# Shaping a helical minibinder against a Prolixibacter lipocalin-like protein

The target was a lipocalin-like protein from Prolixibacter, possibly a single domain of it. The site was a patch of loops and neighbouring strands, where hydrophobic side chains lay alongside acidic ones.

Target sequence: MTGRTILLGLLLFIAAQPGCKKNDDLPPEKQILGVWVSTSTEDILDFTDEDTFYKSNKNIHEPYRYQLEKDSIEIQYVGESFIAVPPTKHKYTISGSRLTIDFASKHCFGFPTELLTFVKR

Starting binder, 90 residues: SERERILEEAEKVLTFYMAKAILGKDPGFITPKEFRKAAKKARKLLKEIKKDKEYRKEFKKIIAEAKDATEAAEKMLEVVKDLVEEARKQ

In silico complex, binder last:
């Protein structure tokens, strides 16, 4: 067996790769950072770092703690120091400029009980 | 200590539960602004409850046996539910 046969097989494999491969997707922890605008409410979410986002609209600006897991986001309201709101977990998807969080299956304090979609600003 | 940290957190969770009960609204419809008024009322009520030696004794028993702050707060809420209902009517 010649080295040309092995090289041809490797070259064929490389050439079969799409020329426009999937975009270099960042991990979800990096993708989520930044400002997201709700498609159905006036809410804006500003994920400012790895464990904090702010929810704002015309009248409010409220802090939340969050933690991403593989298929869910844990969210906790932290706007009043003398209370503790138990955290809740929600299924989420993040792809490109679209973030979807399932608040319909479980109540999250300060959010409507709906599947919410946000678009990256 | 561990039990002291559980008590501190449980009182904060209890304050949250008391505030929701005072409002009498479904949690999915409570905004943070509406909630703040009820939360301050709940904080004041809890301060009054803690002046009572028998309530402090009941809270101590709950904290000693609780698995975590959330379980403790749920049980503490049951102890004070009639007082919370009275506050809701005001």
């Amino acid at each position: 067996m010649t080295g040309r046969t092995i090289l041809l097989g490797l070259l064929l494999f490389i050439a079969a790769q799409p020329g426009c491969k999937k975009n270099d997707d960042l991990p979800p922890e990096k993708q989520i950072l930044g400002v997201w605008v709700s498609t159905s409410t006036e809410d804006i979410l500003d994920f400012t770092d790895e464990d904090t986002f702010y929810k704002s609209n015309k009248n409010i600006h409220e802090p939340y703690r969050y933690q991403l897991e593989k298929d869910s986001i844990e969210i906790q309201y932290v706007g009043e120091s003398f209370i503790a709101v138990p955290p809740t977990k929600h299924k989420y998807t993040i792809s490109g400029s679209r973030l979807t969080i399932d608040f319909a299956s479980k109540h999250c304090f300060g959010f409507p009980t709906e599947l919410l979609t946000f678009v990256k600003r | 200590s561990e039990r002291e940290r559980i008590l501190e957190e449980a009182e904060k969770v209890l304050t949250f539960y008391m505030a929701k009960a005072i409002l009498g609204k479904d949690p999915g419809f409570i905004t943070p602004k509406e909630f703040r008024k009820a939360a301050k009322k709940a904080r004041k009520l809890l301060k009054e409850i803690k002046k009572d030696k028998e309530y402090r004794k009941e809270f101590k028993k709950i904290i000693a046996e609780a698995k975590d702050a959330t379980e403790a707060a749920e049980k503490m809420l049951e102890v004070v539910k009639d007082l919370v209902e009275e506050a809701r009517k005001q």

The binder faced this site mainly with its first two helices and the loop between them. All structures and binding effects here were computed, and only experiments could confirm them. Each step was made on, and compared with, the best design so far, called the reference.

## Step 1: P32K

Binder P32, in helix 2, rested against target E62. The mutation left predicted binding essentially unaltered. K32 kept that packing and formed a salt bridge with E62, while binder D26 gained a hydrogen bond to target H107. Exposed polar pairs often barely repay the cost of displacing water, which may have been the case here. The starting design remained the reference.

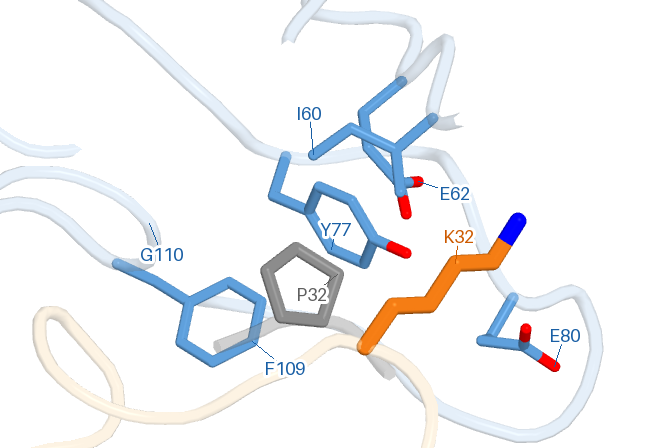
P32K near target E62, Y77 and E80, with the old side chain gray, the new one orange and target residues blue. Each close-up shows one of several predicted models, with close polar atoms joined by dashes; a bond that most other predictions lack is treated as absent in the text.

## Step 2: T15I and F35L

Binder T15, in helix 1, lay against target F82 and I83, and F35, in helix 2, against I83 and F109. Checked in silico, the pair looked like an upgrade and became the reference. I15 kept threonine's partners, while L35 kept phenylalanine's and added target Y77. Binder F16 lost contact with F109. Replacing a hydroxyl with hydrocarbon plausibly suited this greasy surface, and leucine may have fitted more snugly, but neither mutation was tested alone.

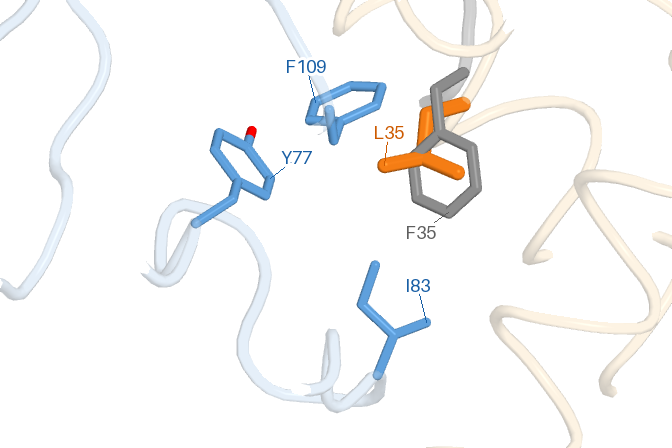
F35L with target Y77, I83 and F109.

## Step 3: V13A and P27Y

Binder V13, in helix 1, covered target A84 and P86, while the loop residue P27 leaned on target H107. The model marked this variant as probably a worse binder, and it was dropped. A13 only grazed A84, Y27 still met H107, and binder T70 came away from P86. Trimming valine likely cost hydrophobic packing, though losing proline's restraint on the loop could also have mattered.

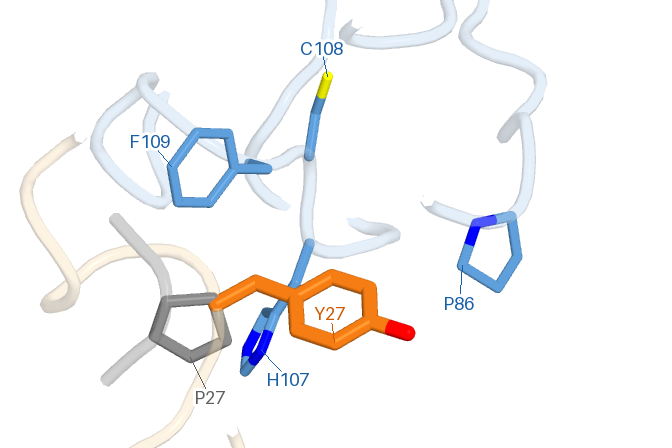
P27Y with target P86, H107, C108 and F109.

## Step 4: F16Y and D68E

Binder F16, in helix 1, sat against target I83, V85 and P86; D68, in a loop, had no lasting target contact. Predicted binding increased, and both mutations entered the reference. Y16 met the same residues, and E68 stayed clear of the target. Tyrosine preserved the aromatic ring, but the contacts did not explain the gain or assign it to either mutation.

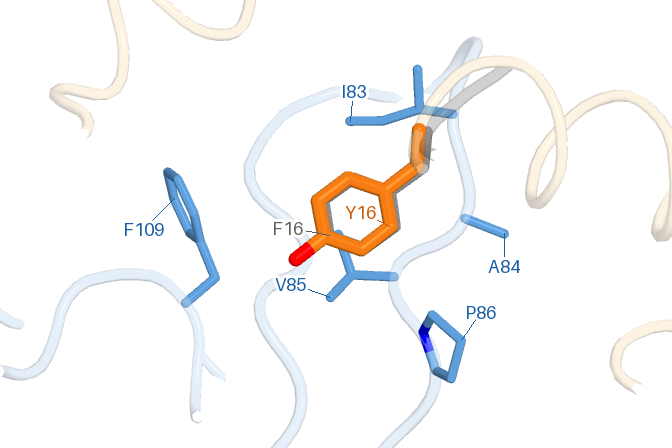
F16Y with target I83, A84, V85, P86 and F109.

## Step 5: R36K

Binder R36, in helix 2, formed salt bridges with target E62 and E80 and also packed against E80. The R36K variant lost predicted affinity and was not kept. Lysine held on to E80 but let go of E62. The charge was unchanged, so the likely difference was geometry: arginine's broad guanidinium group can span neighbouring carboxylates more readily than lysine's compact amino group.

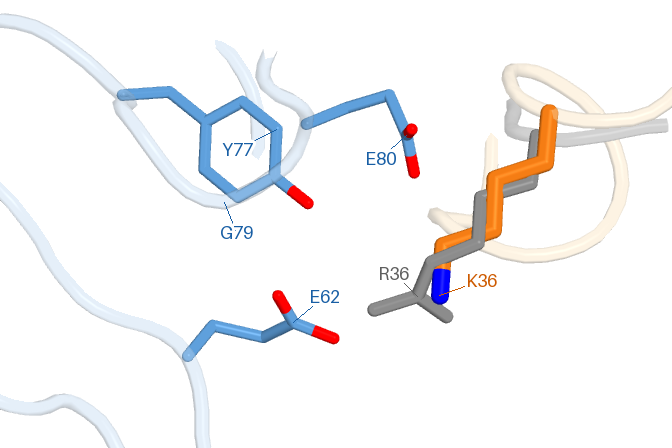
R36K with target E62, Y77, G79 and E80.

## Step 6: Y16R and Y17R

In helix 1, binder Y16 covered target I83, V85 and P86, and Y17 also lay on P86. The sequence containing both arginines was predicted to bind far more loosely and was discarded. It could not be placed reliably on the target, so there were no new contacts to interpret. Exchanging aromatic rings for charges over a nonpolar surface was the probable cause.

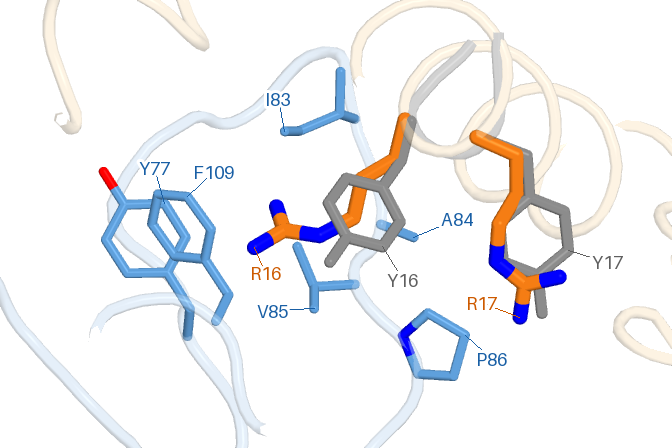
Y16R and Y17R laid onto the earlier design's pose, near target I83, V85, P86 and F109.

## Step 7: F29E

Binder F29 sat in the loop between helices 1 and 2, without a persistent target contact. What F29E produced was tighter predicted binding, and it joined the reference. E29 did not engage the target either, so any explanation was indirect. A change in the loop's preferred shape or in the binder's overall charge might have helped.

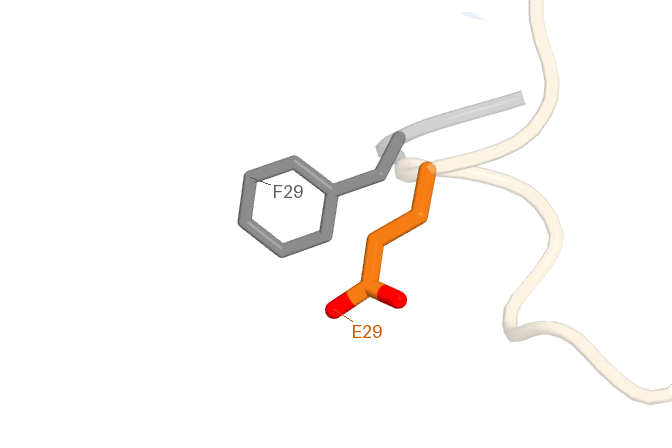
F29E, with no target residue close enough to be drawn.

## Step 8: Y16F and R36K

Binder Y16 rested on target I83, V85 and P86, while R36 bridged E62 and E80. In silico, the combination looked like a downgrade and was set aside. F16 kept tyrosine's partners, and K36 this time paired only with E62. Binder P27 gained a backbone hydrogen bond to target H107, and P32 shifted from target I60 to F109. Since R36K had been unfavourable alone, the result said little about tyrosine's hydroxyl.

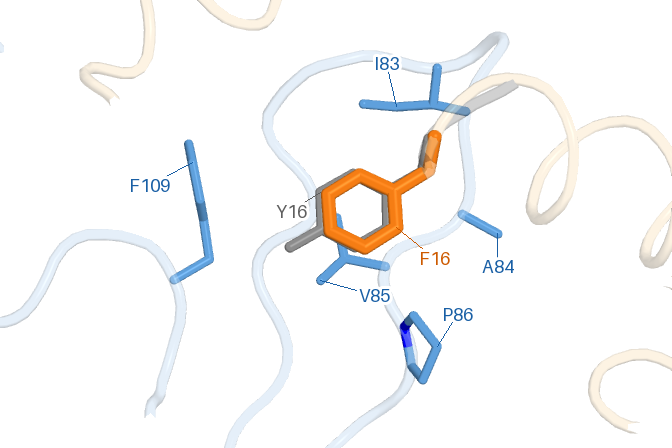
Y16F with target I83, A84, V85, P86 and F109.

## Step 9: T31Y

Binder T31, in the loop just before helix 2, only brushed target F109. The prediction pointed to a poorer binder, so the reference stood. Y31 made no closer contact with F109, and neighbouring P32 lost target I60. Threonine often caps the start of a helix, and removing such a cap may have unsettled helix 2.

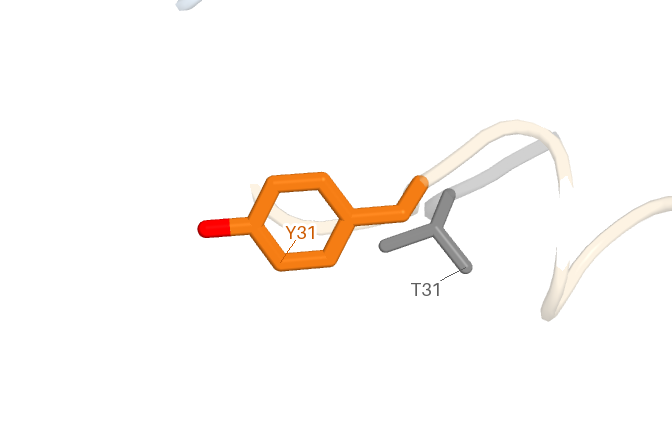
T31Y, with no target residue close enough to be drawn.

## Step 10: V13W and I15Y

In helix 1, binder V13 touched target A84 and P86, and I15 touched F82 and I83. The computed change in binding was a large decrease, and neither mutation was kept. W13 retained valine's partners, but Y15 lost I83. Helix 2 contacts changed too: binder P32 traded I60 for F109, A39 reached I83, and R36 lost its salt bridge to E62. The added bulk probably disturbed how the binder sat, though the pairing hid which ring was responsible.

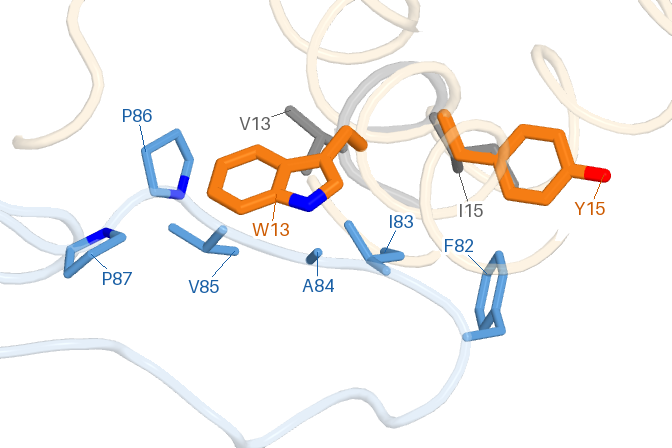
V13W and I15Y with target F82, I83, A84, V85, P86 and P87.

## Step 11: Y16L

Binder Y16 lay across target I83, V85 and P86. The Y16L variant lost a great deal of predicted affinity and was rejected. No trustworthy bound arrangement emerged. As a single mutation, this suggested that hydrophobicity alone was insufficient: phenylalanine and tyrosine both supported the interface, presumably through a broad, flat ring that leucine could not mimic.

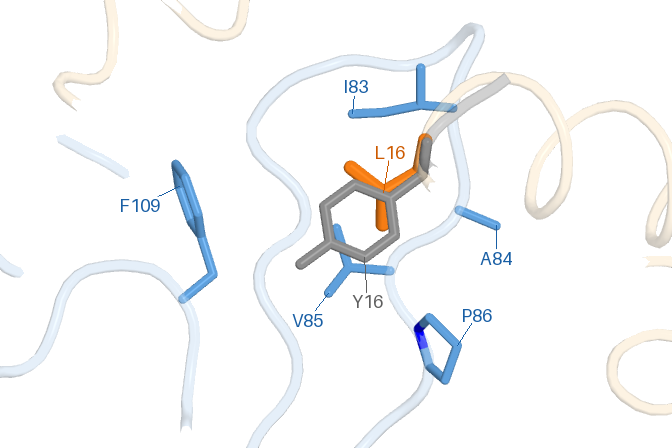
Y16L laid onto the earlier design's pose, near target I83, V85, P86 and F109.

## Step 12: I6L and K20V

Binder I6 and K20, both in helix 1, had no sustained contact with the target. The sequence carrying both mutations was predicted to bind about as tightly as the reference, which was retained. L6 and V20 likewise stayed off the target. A hydrogen bond from binder D26 to target H107 appeared, as in step 1, again without evident benefit.

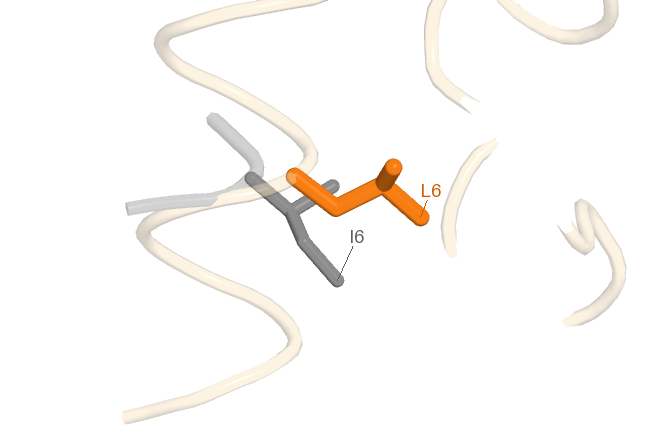
I6L, with no target residue close enough to be drawn.

## Step 13: P27S and T70E

Binder P27 leaned on target H107, and T70, in helix 4, skimmed P86. Together the mutations produced weaker predicted binding and were dropped. S27 hydrogen-bonded to H107 and E70 packed against P86, but binder P32 lost target I60. A more flexible loop, or a carboxylate beside nonpolar P86, could have outweighed the new contacts.

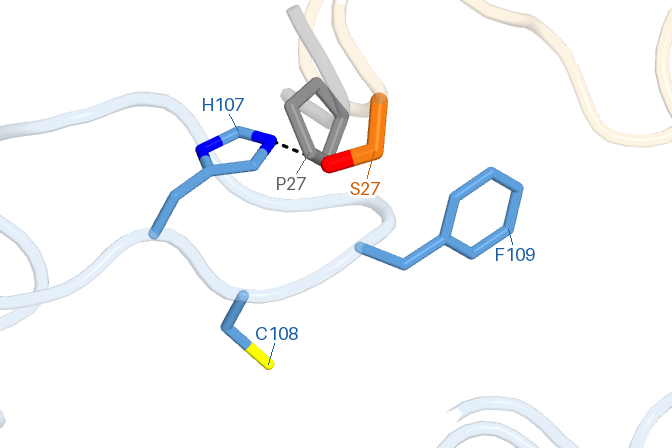
P27S with target H107, C108 and F109.

## Step 14: E9R and T31V

Binder E9, in helix 1, lightly touched target A84, as T31 did F109. Modelling made this pair look like a step down, leaving the reference unchanged. R9 grazed Q76 and A84, V31 still only brushed F109, and binder P32 moved from I60 to F109. Valine, like tyrosine, could not supply threonine's helix cap, although the charge reversal at position 9 may also have contributed.

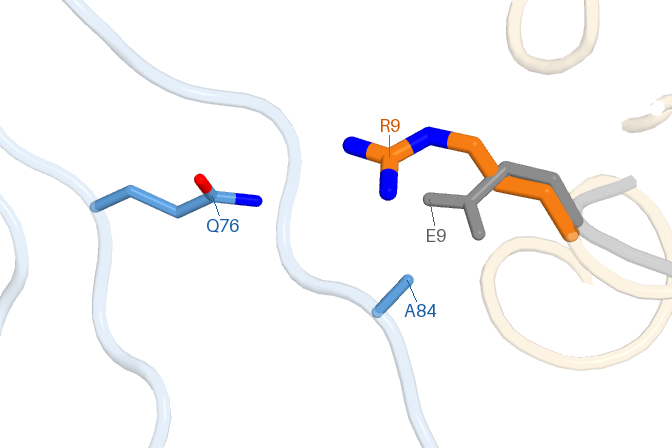
E9R with target Q76 and A84.

## Step 15: E9D and P27Y

Binder E9 sat at the edge of target A84, and P27 against H107. The calculation indicated probably weaker binding, and the pair was not kept. D9 had no stable target contact, Y27 stayed on H107, and binder P32 lost I60. Aspartate's poorer fit in helices and the loss of proline's rigidity were both plausible causes.

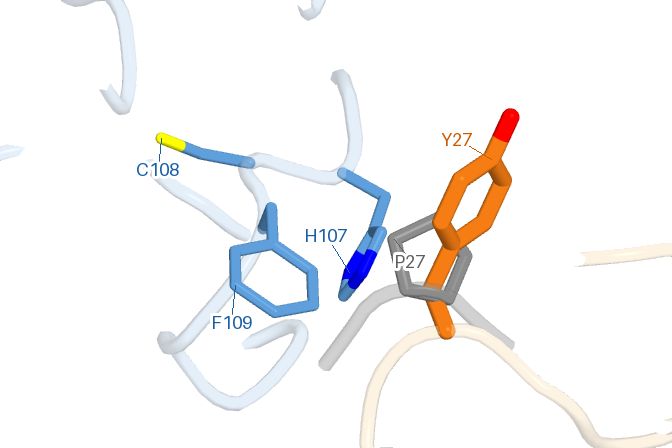
P27Y with target H107, C108 and F109.

## Step 16: E9A

Binder E9 had only its glancing contact with target A84. Predicted binding decreased with alanine, so glutamate stayed. A9 no longer reached the target, but so marginal a contact hardly explained the result. Because alanine favours helices, helix propensity could not account for every variant here; glutamate's length and charge together may have mattered.

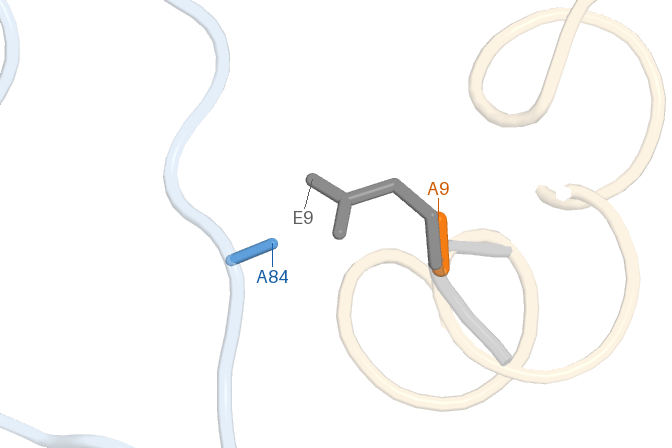
E9A with target A84.

## Step 17: K12N and R36K

Binder K12, in helix 1, packed along target F82, I83 and A84, hydrogen-bonded to the S81 backbone, and shared a main-chain hydrogen bond with A84. R36 bridged E62 and E80. The double variant lost much of its predicted affinity and was discarded.

N12 merely grazed A84, and K36 lay on F82 with no salt bridge. Binder V13, I15 and P32 lost A84, F82 and I60, respectively, while the binder loop picked up target F111 and T113. The binder appeared to have slipped. The drop exceeded that for R36K alone, suggesting that lysine's long side chain helped anchor helix 1.

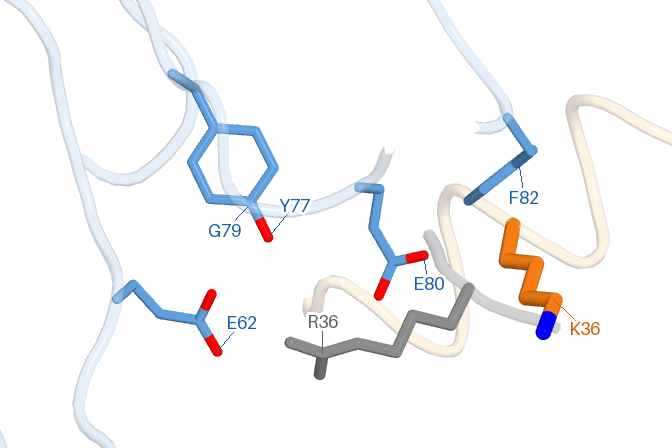
R36K with target E62, Y77, G79, E80 and F82.

## Step 18: Y17K and P27I

Binder Y17 rested on target P86, and P27 on H107. The sequence containing both mutations was predicted to bind more loosely and was not adopted. K17 left the target and binder V13 also lost P86. I27 reached F109 as well as H107, but P32 lost I60. Uncovering P86 was a likely cost, though inseparable from replacing the loop proline.

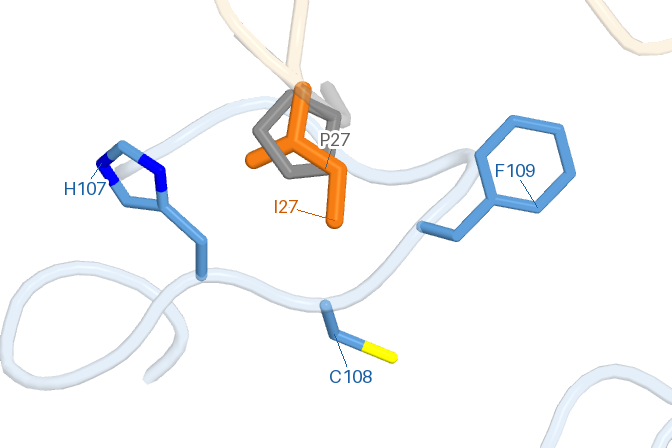
P27I with target H107, C108 and F109.

## The final design

The best design was the reference from step 7, carrying T15I, F16Y, F29E, F35L and D68E. It was predicted to bind far better than the start, with a confidently modelled interface.

Final sequence: SERERILEEAEKVLIYYMAKAILGKDPGEITPKELRKAAKKARKLLKEIKKDKEYRKEFKKIIAEAKEATEAAEKMLEVVKDLVEEARKQ

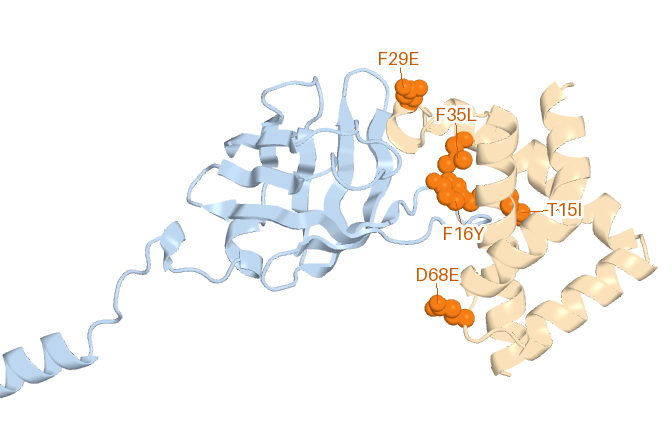
The final complex, with the target pale blue, the binder pale orange and the side chains that differ from the start as orange spheres.

## What this target wants from a binder

The predictions favoured close nonpolar coverage of the target loop from F82 to P86. On the binder, that meant an aromatic ring at 16, supported by Y17, moderately sized aliphatic residues at 13, 15 and 35, and a long lysine at 12 that also reached the target backbone. Binder A39, K40 and R43 flanked F82, while I30 and L35 covered F109. At the acidic edge, arginine at 36 was preferred for spanning target E62 and E80.

The predictions also favoured keeping E9, P27 and T31, although P27 was never changed alone, and preferred glutamate to phenylalanine at 29, away from the target. They argued against leucine at 16, lysine at 36, positive charges replacing the tyrosines at 16 and 17, and bulky rings at 13 and 15 together. Extra polar contacts around the rim brought no clear predicted gain.